# A nanobody against a Bacteroidota acetyltransferase

A loop methionine, flanked by basic residues, marks this site on an acetyltransferase from Bacteroidota. Beside it lie a strand bearing aromatic and aliphatic side chains and a leucine-rich helical stretch. All structures and binding effects described here are computed, and none is measured.

Target sequence: MLKLDNLIVNLKTKGKRFKMSRIFLFGNCGYSIHKSARINLNNGHIAINRFITKKDPFIGNIEMYHNSEINVQNTFFIHSGCDVMVFNNAKLNLGSGYINRYSKIRCYSSITIGENVAISENFSIWDSDAHAILGKEHLSTQPIIIGNNVWIGTNVTILKGVTIGDGAIIAAGSVVTKNIPAHTLATGIPAKVIKENVEWK

Starting nanobody: EVQLVESGGGLVQPGGSLRLSCAASGYIFSIVVMGWYRQAPGKGREFVAAIDRVGITEYADSVKGRFTISRDNSKNTVYLQMNSLRAEDTAVYYCAALVADWDIKTYWGQGTQVTVSS

Folding the sequences together gives this model.
């Protein structure tokens, strides 16, 4: 069931709502959206804490800080129990697809996720270490780009500065610390390419 | 489930008017937004107008000032008043209902033909 104050969220959150596009918060989803934050919906909806089952017991959260943005090209689903944080001046850009239950999104600067992505449960994505290694402070935050038609298995972590190419598959349990080429299968801690020229549906 | 039945299409002269209706039935409690899209031959389906539960409206730039969307909650019906019709408005007009309950789904009507011709 939709959150009771979902209409108020749509009215008070800044940003463009093209066509029939809307923000959907489900159940008892937590939310804290700064008055200067924006959610821009071009040709679809964003759903947060979206129910997979009719009686979904998990509680997600969305926090958007000063001058932060979420930009959605088409419909994007963030399922129940996900914790989404978009920090000061950060941009979370979403194409279409879904991120499944219990996932964490920590956007300190820029995370871009493309079209038709399938991201499984307990996913973790961080474009920042949040702290710095002395002498390497300039490297603590670096953008993440996930391309189109990417399939990510359960319990995967994506770290700062990673680009995942179109059509890539990331096996369950992997920790991705370096770029993954398009149409490859990568696995492990750290993830490494183990197969090329892959397709999925 | 939600079922949508459009009516009011037809042939009209340039500069004329038509009023489209879309009656919704089924699980209408969960309808969040209703609206109209149109599709001309050889083109993709394009947005025309939408109205939400509290009466806030949105229009495509190409129809602003000529078309008015409205709703009658007692009849679960949405109307599209089309004035100053032009040849480029010729299309099949589809009613759409955005339903959100435990999932998000768009329901479509079968479409009604609007033809603007001399």
């Amino acid at each position: 069931m939709l959150k009771l104050d979902n209409l108020i969220v749509n009215l008070k959150t800044k940003g463009k709502r093209f066509k029939m596009s809307r923000i959907f918060l489900f159940g008892n989803c937590g939310y804290s959206i700064h008055k200067s934050a924006r959610i821009n919906l071009n040709n679809g909806h964003i759903a947060i804490n979206r129910f997979i089952t009719k009686k979904d017991p998990f509680i997600g959260n969305i926090e958007m800080y000063h001058n932060s943005e979420i930009n959605v090209q088409n419909t994007f689903f963030i399922h129940s129990g996900c914790d989404v944080m978009v920090f000061n001046n950060a941009k979370l850009n979403l194409g279409s697809g879904y991120i499944n239950r219990y996932s964490k999104i920590r956007c300190y600067s820029s995370i871009t996720i493309g079209e038709n992505v399938a991201i499984s449960e307990n996913f973790s994505i961080w474009d920042s270490d949040a702290h710095a290694i002395l002498g390497k402070e300039h490297l603590s935050t670096q953008p993440i780009i996930i391309g189109n038609n990417v399939w990510i298995g359960t319990n995967v972590t994506i770290l700062k500065g990673v680009t995942i190419g179109d059509g890539a598959i990331i096996a369950a349990g992997s920790v991705v610390t370096k770029n993954i080429p398009a149409h490859t299968l990568a696995t492990g801690i750290p993830a490494k390419v183990i197969k090329e020229n892959v397709e999925w549906k | 489930e939600v079922q949508l039945v459009e009516s009011g299409g037809g042939l009209v002269q340039p500069g004329g008017s038509l009023r489209l209706s879309c009656a919704a039935s089924g699980y209408i409690f969960s309808i969040v937004v209703m609206g109209w899209y149109r599709q001309a031959p050889g083109k993709g389906r394009e947005f025309v107008a939408a109205i939400d539960r509290v009466g806030i409206t949105e229009y495509a730039d190409s129809v602003k000032g000529r078309f008015t969307i409205s709703r009658d909650n007692s009849k679960n019906t949405v109307y599209l008043q089309m004035n100053s019709l032009r040849a480029e408005d010729t299309a099949v007009y589809y009613c759409a209902a955005l339903v959100a309950d435990w999932d998000i789904k768009t329901y479509w009507g079968q479409g009604t033909q609007v033809t603007v011709s001399s």

Numbering is sequential along each chain, rather than by an antibody scheme. Mutations are always in the binder, and the residues they contact are the target's. Each trial modifies the working design, the best so far, and is compared with it.

## CDR3 and its neighbors

Trial 1 is V33F/L98P/W102Y. In the binder, V33 of CDR1 packs against target M20 and R22, while in CDR3, L98 meets F24 and H45, and W102 meets F51 and K54. As far as predicted binding goes, the combination is very detrimental. No reliable pose emerges, so the cause is unresolved, though proline could distort CDR3.

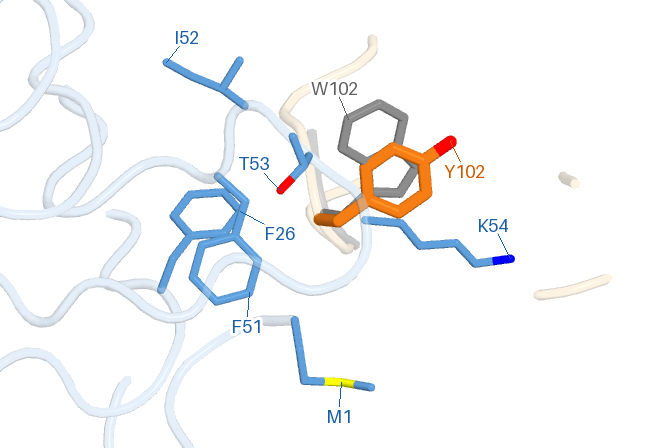
W102Y near target F51, T53 and K54, with the old side chain gray, the new one orange and target residues blue. Each close-up shows one of several predicted models, with close polar atoms joined by dashes; the description keeps to bonds found in a majority of the models.

Trial 2 is A50F/L98Q/D101E. A50 in CDR2 grazes target K19 and M20, L98 rests on F24 and H45, and D101 in CDR3 brushes M1, L2 and F26. Against the working design, the prediction is far worse. The complex cannot be placed with confidence; a polar glutamine may suit the F24 ring poorly.

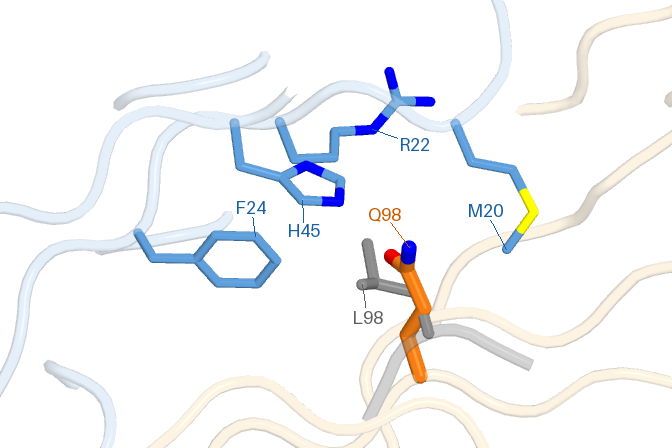
L98Q among target M20, R22, F24 and H45.

Trial 3, L98V/D101L/I104R, changes the same two CDR3 positions along with I104, which packs on target F24 and F26. For this binder, modelled association is strongly disfavored, with no dependable pose. Putting a charge against those aromatic rings is one possible cost.

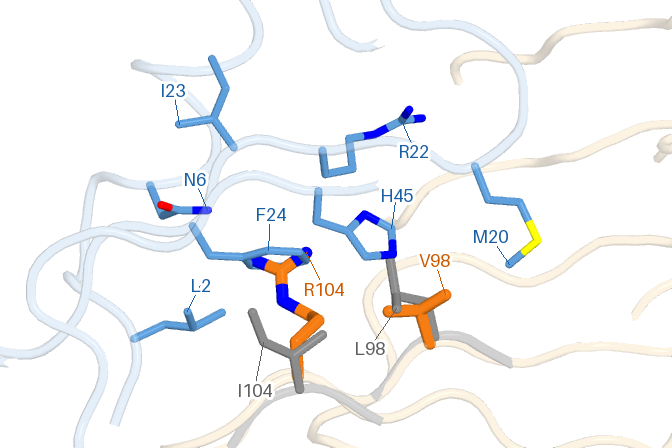
I104R and L98V near target F24 and H45, with the variant laid onto the earlier pose.

Trial 4 is V33I/V54K/D101E. V33 lies against target M20 and R22, V54 in CDR2 against L7, and D101 is peripheral. The mutations are predicted to render the binder much less sticky. The binding mode is uncertain, but lysine seems an awkward partner for a leucine on this basic target.

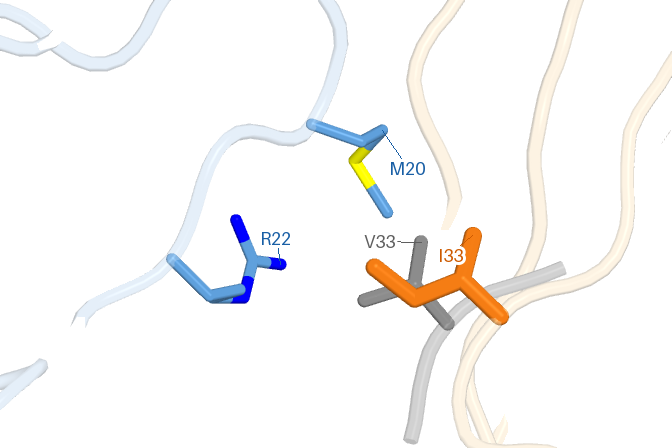
V33I beside target M20 and R22.

Trial 5 is A100F alone, at a CDR3 alanine touching target L2 and F24. For predicted binding it is beneficial, and it enters the working design. F100 packs on N6, F24 and F26, probably covering aromatic surface that a methyl group leaves open. Binder L98 gains contact with R22, while V32 loosens from F24.

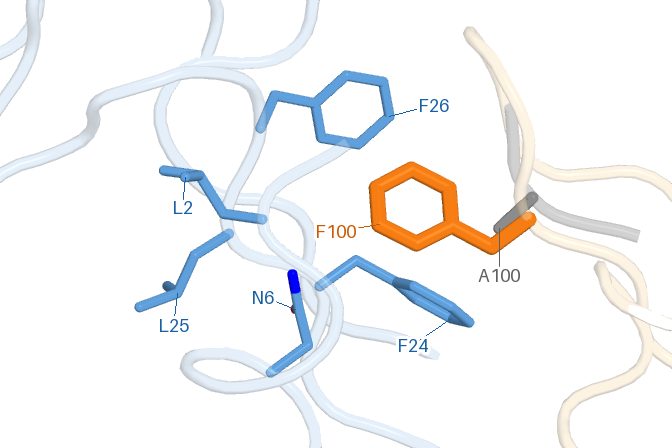
A100F amid target L2, N6, F24, L25 and F26.

## The charged contacts and CDR2

Trial 6 is D52N/I56A/F100D. In CDR2, D52 forms a salt bridge with target R22 and I56 skims L11; F100 covers N6, F24 and F26. The computed result is far worse than the working design, without a credible pose. Losing the ion pair and replacing the ring with a carboxylate could both hurt.

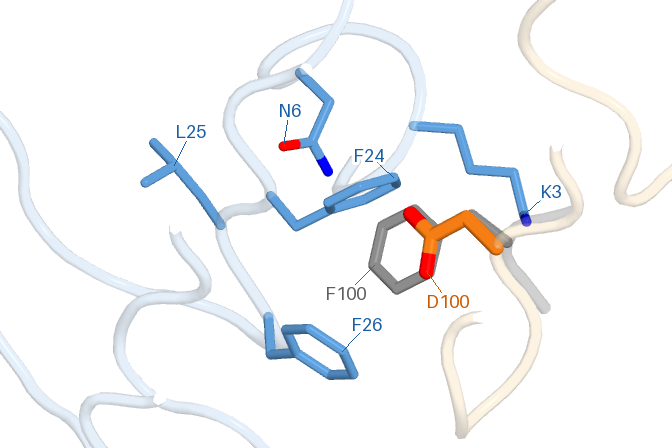
F100D near target N6, F24 and F26.

Trial 7, V32A/G35D/D101A, alters light contacts: V32 with target R22 and F24, G35 at the end of CDR1 with M20, and D101 with M1. Predicted association is heavily disfavored, and no pose is trustworthy. Such faint contacts do not explain the drop, though aspartate may not fit where glycine sits.

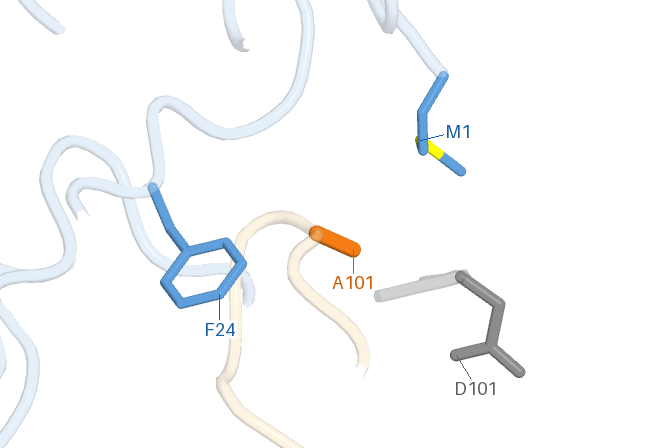
D101A with target M1 and F24, the variant overlaid on the earlier pose.

Trial 8 is D103Y, at the CDR3 aspartate that pairs with target R50. It leaves the binder less sticky in the model. Tyrosine only brushes F26, and binder L98 loses R22. Binder S30 gains a hydrogen bond to K3, and V32 and V54 settle onto F24 and L7, but these apparently fail to repay the lost salt bridge.

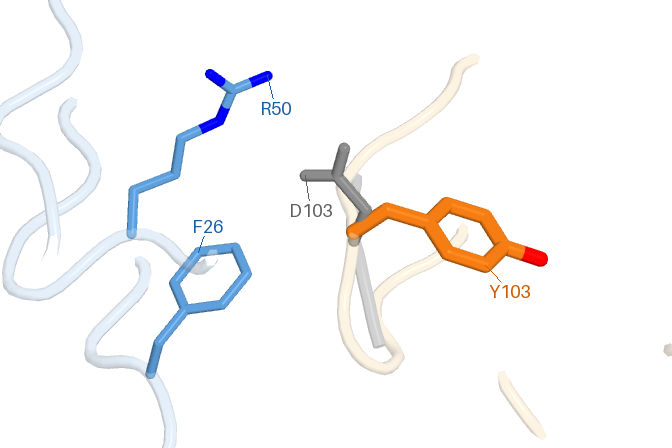
D103Y near target F26 and R50.

Trial 9 is A50D/V54F/L98I. A50 grazes target K19 and M20, V54 now just reaches L11, and L98 packs on M20, R22, F24 and H45. In terms of predicted binding the set is beneficial, and all three mutations are kept.

D50 packs against M20 and hydrogen-bonds to its backbone, F54 spans L7 and L11, and I98 retains M20, F24 and H45. Binder framework residues also engage, Y37 bonding to the K19 backbone and F47 packing on M20, while F100 reaches L25. Anchoring the loop and covering the helix leucines are both plausible gains, but no single mutation can be credited.

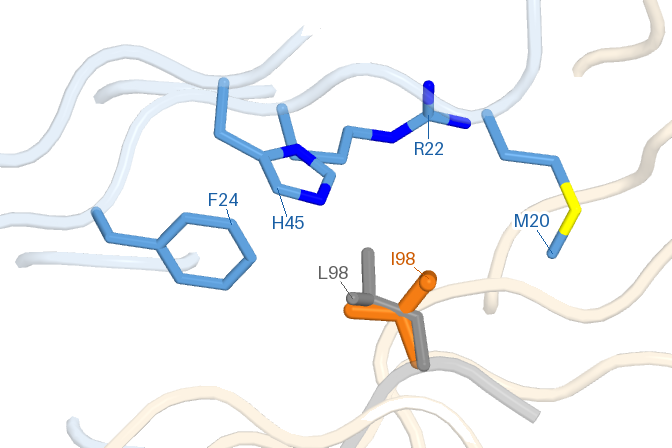
L98I against target M20, R22, F24 and H45.

## Around target M20 and F24

Trial 10 is G35P/F100I/I104D. G35 lies close to target M20, F100 contacts L2, N6, F24, L25 and F26, and I104 shares F24 and F26. The computed comparison comes out far worse, with no convincing pose. Hydrophobic cover over the rings is probably reduced, and proline may strain the fold.

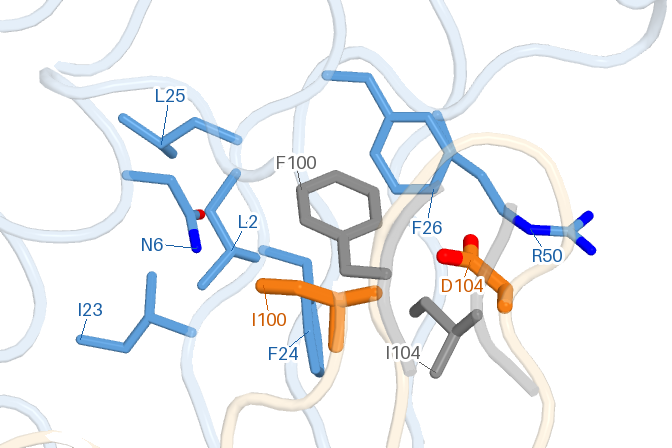
F100I and I104D around target F24 and F26, superposed on the earlier pose.

Trial 11 is V33I/A97F/D103N. V33 packs on target M20 and R22, A97 in CDR3 lightly touches M20, and D103 pairs with R50. Association is predicted to be strongly disfavored, and the pose is unresolved. Crowding near M20 or the lost charge might be responsible.

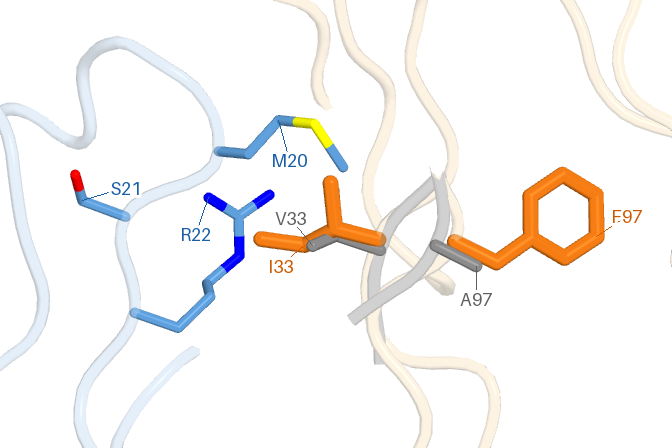
V33I and A97F near target M20, S21 and R22, laid onto the earlier pose.

Trial 12 is the reversion F100A, removing the ring that lies across target L2, N6, F24, L25 and F26. The binder is computed to be much less sticky. Alanine keeps only L2 and F24, and binder R53 loses L2. This single change supports reading the ring as a major anchor.

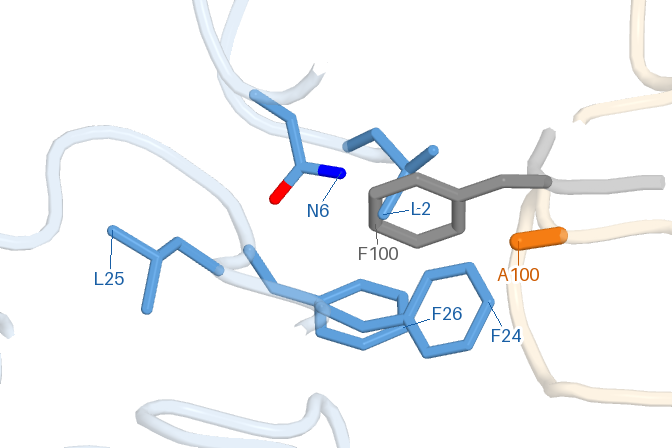
F100A facing target L2, N6, F24, L25 and F26.

Trial 13, F100A/W102Y/I104L, repeats that reversion and also changes W102, now on target T53 and K54, and I104, on F24 and F26. For predicted binding this is very detrimental, leaving no reliable pose. F100A is costly by itself, so the conservative substitutions cannot be judged.

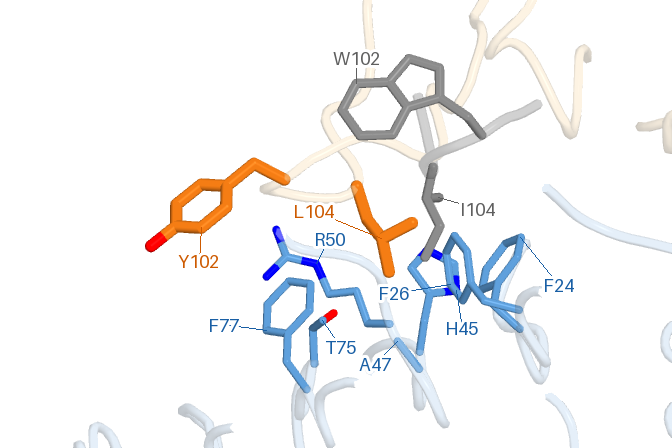
I104L and W102Y with target F24, F26, H45 and R50.

Trial 14 is G35E alone, at the glycine just touching target M20. Relative to the working design, the prediction is far worse, and the complex cannot be confidently placed. A likely reading is that glycine leaves room for M20, and that a side chain here fills that space or disturbs the nanobody.

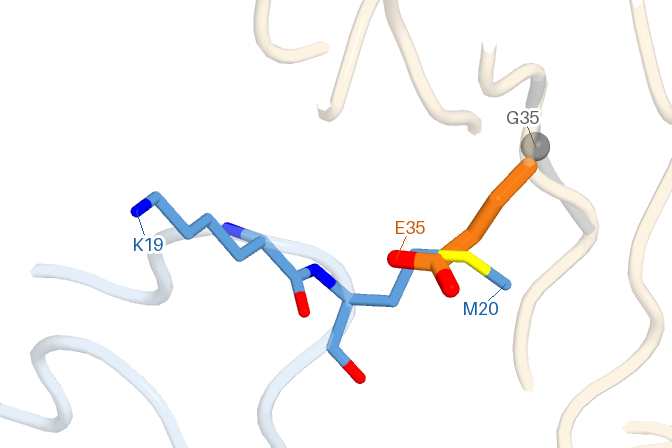
G35E beside target K19 and M20, overlaid on the earlier pose.

## The rim and the CDR loops

Trial 15 is M34L/E58G/D103Y. M34 in CDR1 grazes target M20, E58 in CDR2 skims R17 and F18, and D103 pairs with R50. For this variant, modelled association is disfavored. L34 stays marginal, G58 makes no lasting contact, and Y103 merely brushes F26. Binder R53, I98 and F100 lose L2, H45 and L25, respectively. As in trial 8, the missing salt bridge is a likely contributor.

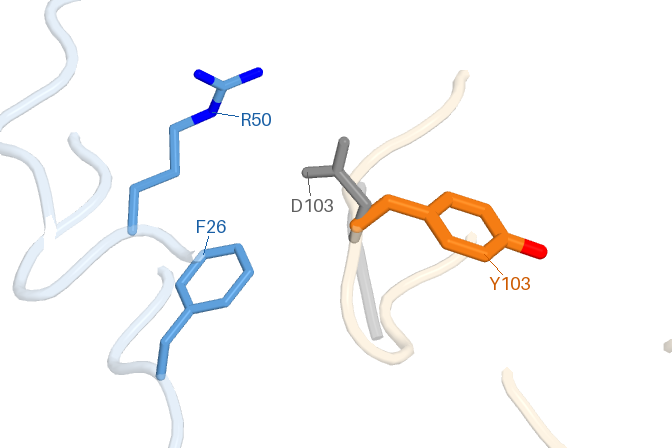
D103Y alongside target F26 and R50.

Trial 16 is G35R/I98T/D103E. G35 borders target M20, I98 packs on M20, F24 and H45, and D103 pairs with R50. The set is expected to make the binder far less sticky, and yields no credible pose. Arginine fits the pattern of intolerance at position 35, though the other mutations may contribute.

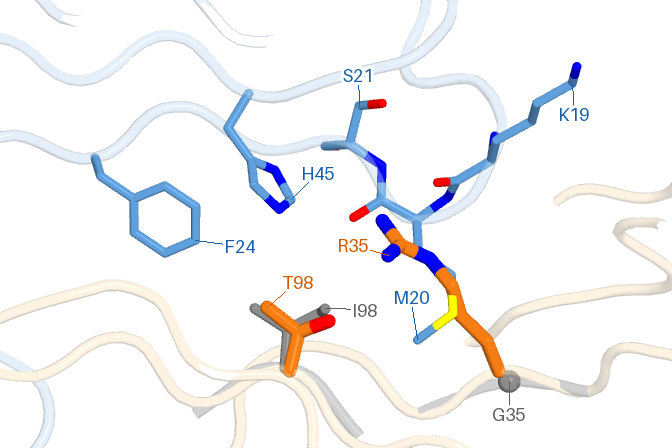
I98T and G35R around target M20, F24 and H45, superposed on the earlier pose.

Trial 17 is R53W/E58D/V99T. R53 in CDR2 packs on target L2, E58 skims R17 and F18, and V99 in CDR3 has no stable contact. As far as predicted binding goes, the set is beneficial, and it is adopted. W53 packs on L7, D58 lightly touches R17, F18 and K19, and T99 stays clear of the target. Binder V32 also meets L7, and the F29 backbone hydrogen-bonds to K3. Trading a cation for an indole may suit the helix, but its contribution is not isolated.

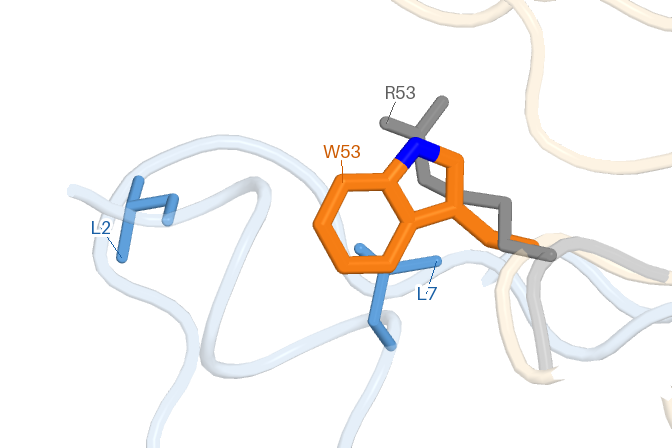
R53W near target L2 and L7.

## What this target wants

The best design overall carries A50D/R53W/V54F/E58D/L98I/V99T/A100F. It is predicted to bind far better than the start, with a confidently modelled interface.

Final nanobody: EVQLVESGGGLVQPGGSLRLSCAASGYIFSIVVMGWYRQAPGKGREFVADIDWFGITDYADSVKGRFTISRDNSKNTVYLQMNSLRAEDTAVYYCAAITFDWDIKTYWGQGTQVTVSS

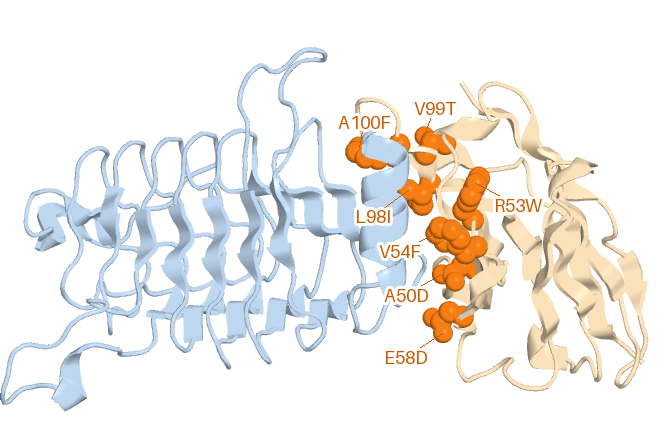
The final complex, with the target pale blue, the binder pale orange and side chains that differ from the start as orange spheres.

The predictions favor hydrophobic cover over target F24 and F26, supplied by binder F100 and I104, with the clearest evidence for the ring at 100. Binder W102 extends this surface to F51, T53 and K54. They also favor a design with aromatics at 53 and 54 against the helix around L7 and L11, although these arrive alongside other mutations.

Target M20 is best accommodated by binder V33, Y37, F47, A96 and the aliphatic I98, with D50 and Y37 hydrogen-bonding to the loop's backbone and glycine retained at 35. Aspartate at 103 is preferred to tyrosine, although its R50 salt bridge is not among the final design's steady contacts.

The predictions argue against adding a side chain at 35 or shrinking F100. More tentatively, since these appear only in combinations, they disfavor enlarging V33 and placing polar or charged residues at 98, 100 or 104.